Side-chain substitutions in a minibinder against an acyl-CoA thioester hydrolase

The target is an acyl-CoA thioester hydrolase from Enterococcaceae: MPLYPGYTRKPHYYETDQMAIIHHANYIRWFEEARVELLAYLDLPYHTIEAAGLIVPVLGVSAQYKQMIRYEDEVLINVLVEKYTGTRLDFRYEVYKTSDGQLATVGTSQHCFLSKETNRLVQLKRQFPKIHQRFAAYAALSETAADTE

The starting design is a minibinder of 93 residues: GPYDFKNVEVIIYYDYKKPGHLVIYIYDEDGEEIYRDSLTFEEFKDFIRRLKEYKGYKEALEKILKALEDMNNDEPSEKIKALIEVAKKLLGQ

Computed backbone of the complex, before any changes:
Amino acid sequence: MPLYPGYTRKPHYYETDQMAIIHHANYIRWFEEARVELLAYLDLPYHTIEAAGLIVPVLGVSAQYKQMIRYEDEVLINVLVEKYTGTRLDFRYEVYKTSDGQLATVGTSQHCFLSKETNRLVQLKRQFPKIHQRFAAYAALSETAADTE
Amino acid sequence: GPYDFKNVEVIIYYDYKKPGHLVIYIYDEDGEEIYRDSLTFEEFKDFIRRLKEYKGYKEALEKILKALEDMNNDEPSEKIKALIEVAKKLLGQ
Repeated sequence: MPLYPGYTRKPHYYETDQMAIIHHANYIRWFEEARVELLAYLDLPYHTIEAAGLIVPVLGVSAQYKQMIRYEDEVLINVLVEKYTGTRLDFRYEVYKTSDGQLATVGTSQHCFLSKETNRLVQLKRQFPKIHQRFAAYAALSETAADTE
Repeated sequence: GPYDFKNVEVIIYYDYKKPGHLVIYIYDEDGEEIYRDSLTFEEFKDFIRRLKEYKGYKEALEKILKALEDMNNDEPSEKIKALIEVAKKLLGQ
């Protein structure tokens, strides 16, 4: 399986402040959009995970801004698995400006797997081996990609 | 008996069945539950203050602090910030 090629978008005008710079809250939404696309790429869209009897809550999200992103900038958002243990799934987001390839923002998000039925933590390896294999495989790809940078 | 919180993972999230409560989940490296409770903010604060009664409490407290910071970064809350300050004070930060 190749790495997810990235989620490309341009800011909408309403996503900028009076200096035409992207507001913090919009990065959180951009990360969610990119995460949704990654899960679809893995053949694990949220509705498939939910239909299997799982809830995947967001435990936290962060963003660290390195460069300004303006209305006219196109961005590519890489989504990598930073940590996967079968009970925990953390993503890393890397926002690049496509014009010069510079890294403008780094984000993270943290997630866990709960059973809809019991509201208890689920270890995917035992109960959902196919879902586990897909996340574990992408985590391994993500680790290799991080090492080459 | 007393819990041993060495080599643990910590998850904290809002209890969707009990408004005003936080679920804290502490589990070992194999994913097995060590501690789970649904606590009000005041009960959570008391839990943090008494954490020193357990083996490995500093590691667990550091992970509790990280989890609270991640939550507050996602959805800022004065009540979560208050818990962060308690955890930081107990860690000497």

The site includes the target's strand segment Leu59–Gly60–Val61, the nonpolar side chains of Cys112, Leu114 and Leu121, and the basic residues Lys83, Arg88, Arg120 and Arg126. The binder meets it with its strands, their loops and its second helix. All structures and binding effects described here are computed predictions, not experimental findings. Each design is built on and compared with the current lead, initially the starting sequence.

1. Y27Q with D70Q is a predicted regression from the current lead. In the lead, Tyr27 on the binder's second strand hydrogen-bonds to target Thr87 and rests against Thr87 and Leu121, while Asp70 on the second helix lies against target Gly60 and Gln110. The double glutamine variant cannot be placed reliably on the target, so neither substitution can be singled out.

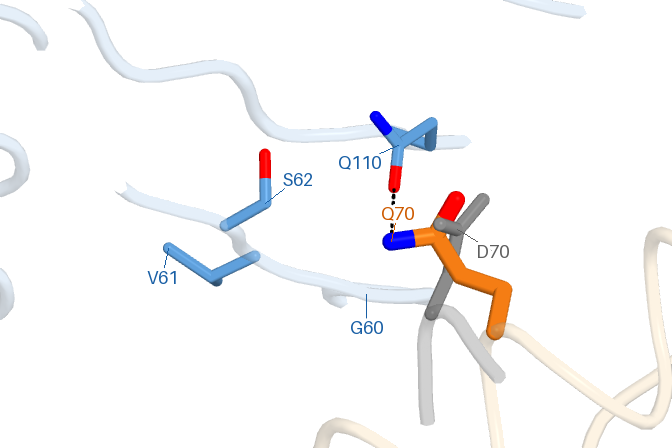
D70Q is shown with the old side chain in gray, the new one in orange, and target Gly60, Val61, Ser62 and Gln110 in blue. The close-ups each come from a single predicted structure, whose polar contacts are dashed; a bond that most other predictions lack is treated as absent in the text.

2. D70L is modelled as far better and becomes the current lead. Like the aspartate, binder Leu70 lies against target Gly60 and Gln110 and shares a backbone hydrogen bond with Val61. Binder Asn73 now also engages Val61, although hydrogen bonds to target Thr87 and Arg88 disappear. A plausible reason for the gain is that a carboxylate no longer has to shed water to sit against an uncharged stretch of strand.

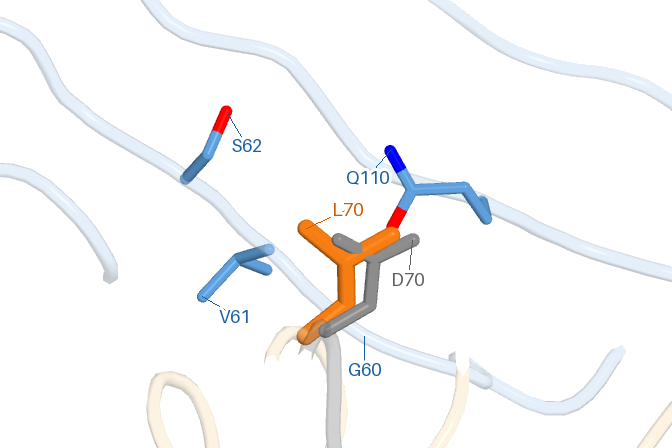
D70L is shown beside target Gly60, Val61, Ser62 and Gln110.

3. Against the current lead, Y25L is predicted to lose on binding. Tyr25, on the binder's second strand, presses against target Arg120 and Leu121 and hydrogen-bonds to the Leu121 backbone. Leucine only grazes Leu121, which suggests that the position needs the reach of the ring, its hydroxyl, or both.

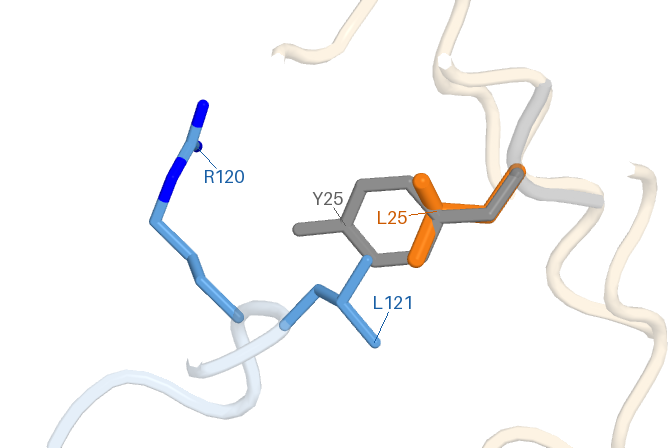
Y25L is shown with target Arg120 and Leu121.

4. Y16F with D74L gives a better binder in the prediction, and both are carried forward. On the second helix, Leu74 keeps the aspartate's contacts with target Gly60 and Val61 and adds Val58. Binder loop residue 16 exchanges firm contact with target Ile55 for glancing contact with Ile55 and Asn119. Matching leucine to a nonpolar surface seems the likelier benefit, but the two effects are not separated.

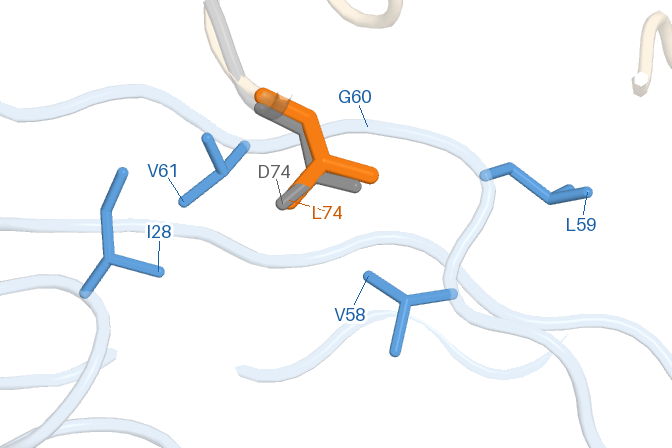
D74L is shown among target Ile28, Val58, Leu59, Gly60 and Val61.

5. Relative to the current lead, R36Q makes the computed interaction far weaker. Despite their like charges, Arg36 on the binder's third strand lies against target Arg120, and it also hydrogen-bonds to the target's Asn119 backbone. Glutamine scarcely reaches Arg120, and binder Leu70 and Asn73 lose their hydrogen bonds to target Val61. Packing at position 36 may therefore help to seat the whole binder.

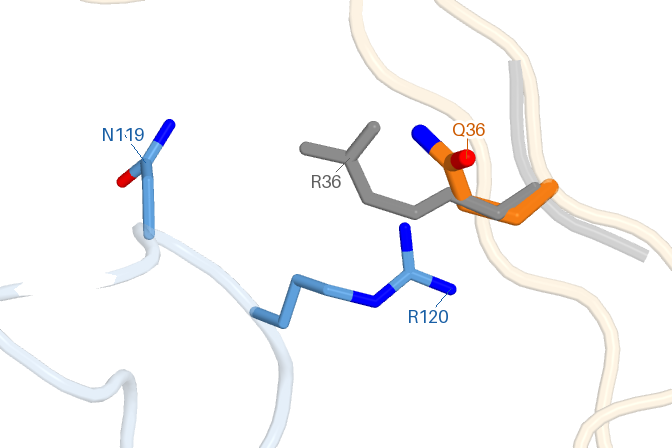
R36Q is shown with target Asn119 and Arg120.

6. Y25A with L70G is an expected step back from the current lead. Binder Ala25 retains none of the tyrosine's hold on target Arg120 and Leu121. Binder Gly70 keeps the backbone bond to target Val61 but has no side chain to cover Gly60 and Gln110. Either loss could contribute, and design 3 already points to position 25 as sensitive.

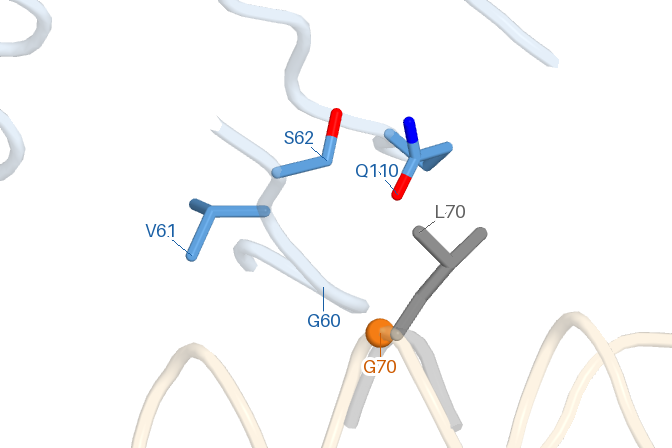
L70G is shown beside target Gly60, Val61, Ser62 and Gln110.

7. K45I with L70E is modelled as worse than the current lead. Residue 45, on the binder's first helix, makes no lasting target contact in either form. Binder Glu70 retains the leucine's contacts and even adds a hydrogen bond to target Gln110. The returning negative charge probably costs more than that bond repays, consistent with design 2, although an indirect effect of K45I remains possible.

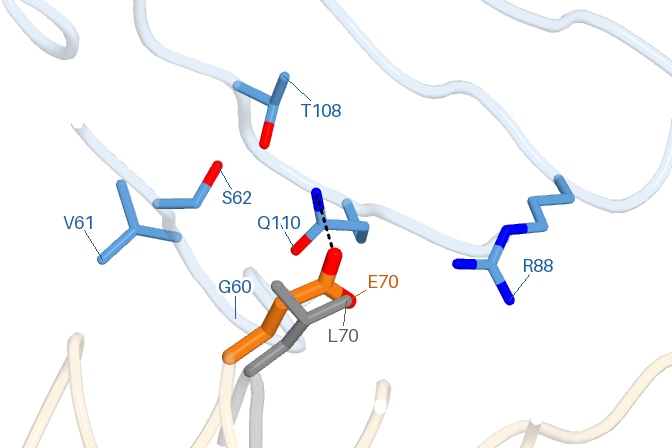
L70E is shown with target Gly60, Val61, Arg88 and Gln110.

8. E9D with Y27L is predicted to win on binding, and this design becomes the current lead. On the binder's first strand, Glu9 forms a salt bridge with target Lys83, whereas the shorter Asp9 pairs with both Lys83 and Arg88. Binder Leu27 preserves the tyrosine's contact with target Leu121, and new hydrogen bonds link binder Tyr13, Asp30 and Gly31 to target Asn119, Gln123 and Thr87, respectively. Better charge pairing and a closer fit around the smaller leucine may both contribute.

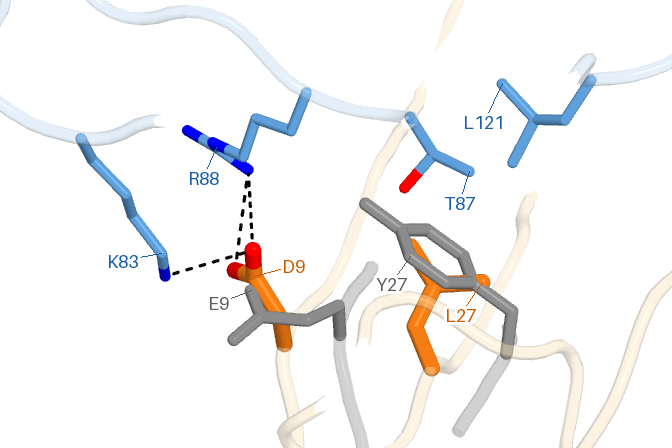
E9D and Y27L are shown with target Lys83, Thr87, Arg88 and Leu121.

9. D15Q is a neutral change in the prediction and is not retained. Asp15, in a binder loop, hydrogen-bonds to target Asn119, while glutamine finds no stable partner. The bond appears to be worth little, perhaps because water can satisfy both groups equally well.

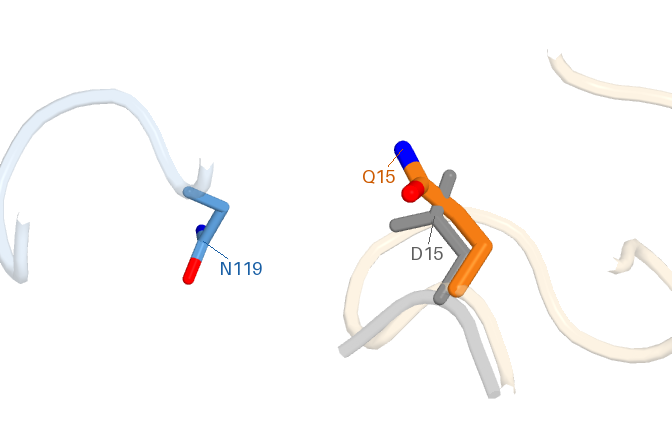
D15Q is shown with target Asn119.

10. R36M with L70S leaves the computed interaction about as strong as before, and the current lead stands. Binder Met36 keeps the packing against target Arg120 without the like charge, and binder Asp15 gains a salt bridge to that arginine. Binder Ser70 only brushes target Leu59 and Gly60 and loses the backbone bond to Val61. A gain at position 36 may offset a loss at 70, or a small uncharged residue may simply be tolerated at 70.

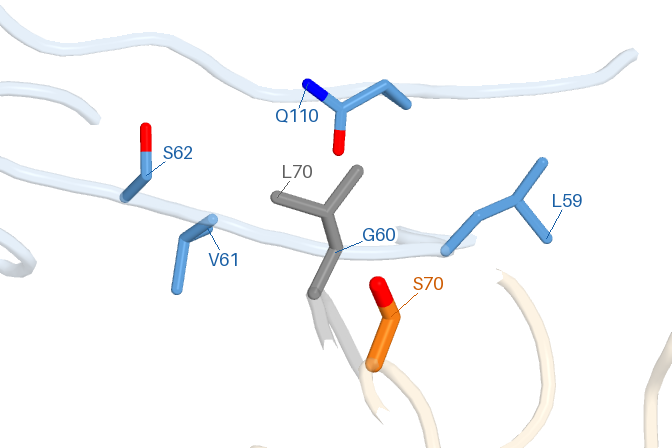
L70S is shown beside target Leu59, Gly60, Val61, Ser62 and Gln110.

11. D9F with E29Q is a predicted regression from the current lead. Binder Phe9 touches target Lys83 but cannot replace the salt bridges to Lys83 and Arg88. Binder loop residue 29 gives up only a marginal contact with target Thr85, while hydrogen bonds to target Thr87, Asn119 and Gln123 lapse elsewhere. The lost charge at position 9 is the more plausible cause, though it is not tested alone.

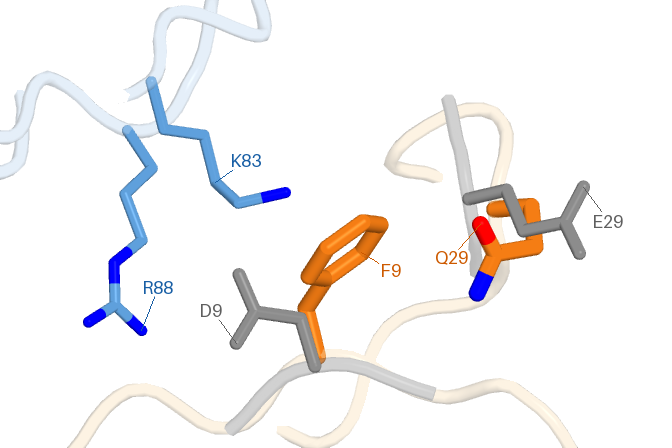
The D9F and E29Q design is shown near target Lys83 and Arg88.

12. F16T is modelled as roughly equivalent to the current lead, which stays. In that lead, binder Phe16 nestles against target Ile55, Leu114 and Asn119, whereas threonine merely skims Asn119. The ring's nonpolar contacts apparently add little.

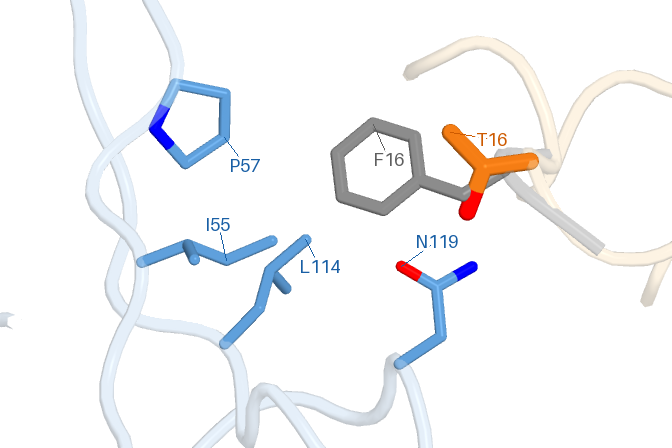
F16T is shown with target Ile55, Pro57, Leu114 and Asn119.

13. F16N is expected to tie with the current lead on binding and is not adopted. Binder Asn16 replaces the ring's packing with a hydrogen bond to target Asn119. Since threonine does as well without that bond, a tolerant position is a simpler explanation than exact compensation.

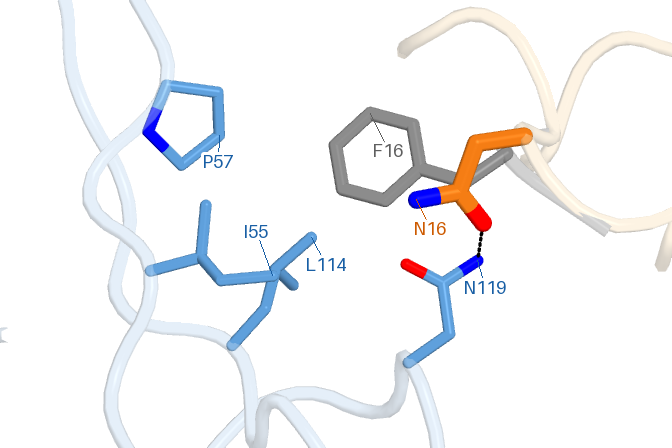
F16N is shown with target Ile55, Pro57, Leu114 and Asn119.

14. E32D with R36Y is predicted to be about neutral, leaving the current lead in place. In the binder's loop, Asp32 preserves the glutamate's hydrogen bond to target Gln123 and its salt bridge to Arg126. Binder Tyr36 lies against target Arg120 as arginine and methionine do, supporting the inference that packing matters more here than charge.

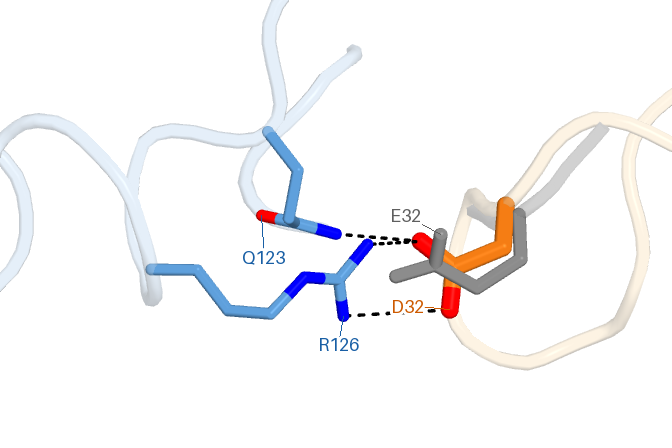
E32D is shown with target Gln123 and Arg126.

15. E32Q makes the computed interaction neither clearly stronger nor weaker, and the current lead is kept. Binder Gln32 loses both the hydrogen bond to target Gln123 and the salt bridge to Arg126. These loop interactions seem dispensable, so a salt bridge in a model is not in itself evidence of importance.

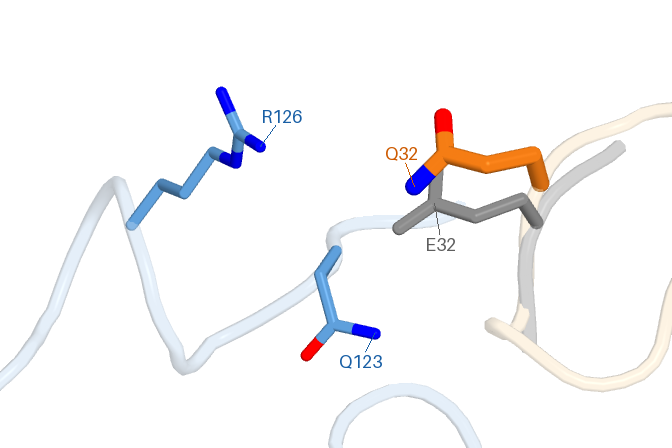
E32Q is shown with target Gln123 and Arg126.

16. F16L brings no appreciable predicted change from the current lead and is set aside. Binder Leu16 stays against target Asn119 but leaves Ile55 and Leu114. An aliphatic side chain thus serves about as well here as an aromatic or polar one.

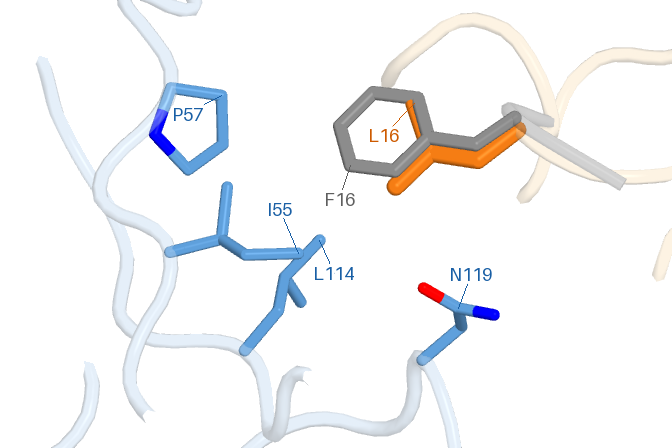
F16L is shown with target Ile55, Pro57, Leu114 and Asn119.

17. V10S with L27S is modelled as far worse than the current lead. On the first strand, Ser10 keeps the valine's backbone hydrogen bond to target Arg88, but binder Ser27 loses the leucine's contact with target Leu121. Binder Tyr25 also loses its bond to the Leu121 backbone, and bonds to target Asn119 and Gln123 lapse. Uncovering Leu121 is a likely cause, although replacing a strand-favoring valine could also unsettle the binder's sheet.

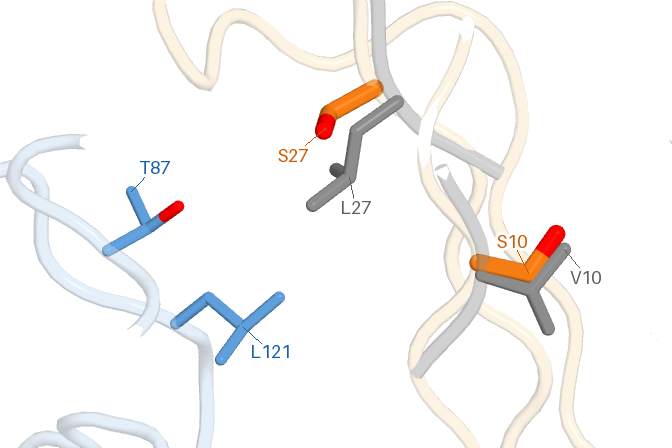
The V10S and L27S design is shown near target Thr87 and Leu121.

Design 8 is the best overall, carrying E9D, Y16F, Y27L, D70L and D74L. It is predicted to bind far better than the start, and its interface is modelled with confidence. Its sequence is: GPYDFKNVDVIIYYDFKKPGHLVIYILDEDGEEIYRDSLTFEEFKDFIRRLKEYKGYKEALEKILKALELMNNLEPSEKIKALIEVAKKLLGQ

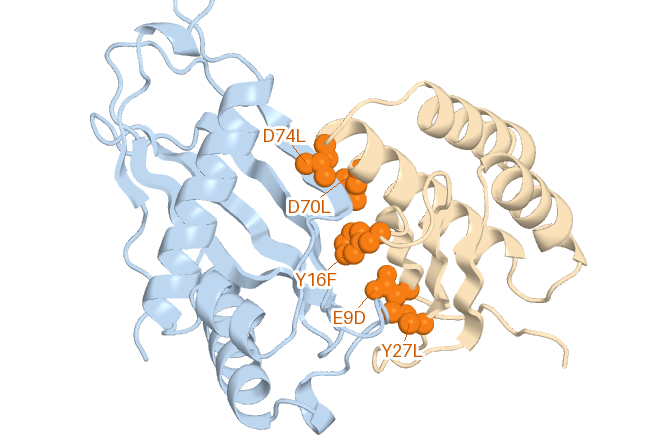
The whole final complex is shown with the target in pale blue, the binder in pale orange, and the side chains that differ from the start as orange spheres.

Along the target strand around Gly60 and Val61, the predictions favor leucine at binder positions 70 and 74, with the firmest evidence for replacing the acid at 70. Around target Leu121 they favor tyrosine at binder position 25 and a nonpolar residue such as leucine at 27. Binder position 36 appears to need a side chain able to lie against target Arg120, as arginine, methionine and tyrosine do, and position 9 suits an aspartate pairing with target Lys83 and Arg88. The preferences at 9, 27 and 74 rest on paired substitutions. Binder Ile11 and Tyr13 cover the nonpolar patch around target Leu59 but are never varied, while binder loop positions 15, 16 and 32 tolerate the replacements tried. The predictions argue against an acid at binder position 70, glutamine at 36, a smaller aliphatic residue at 25 and, more tentatively, a polar residue such as serine or glutamine at 27 or loss of the charge at 9.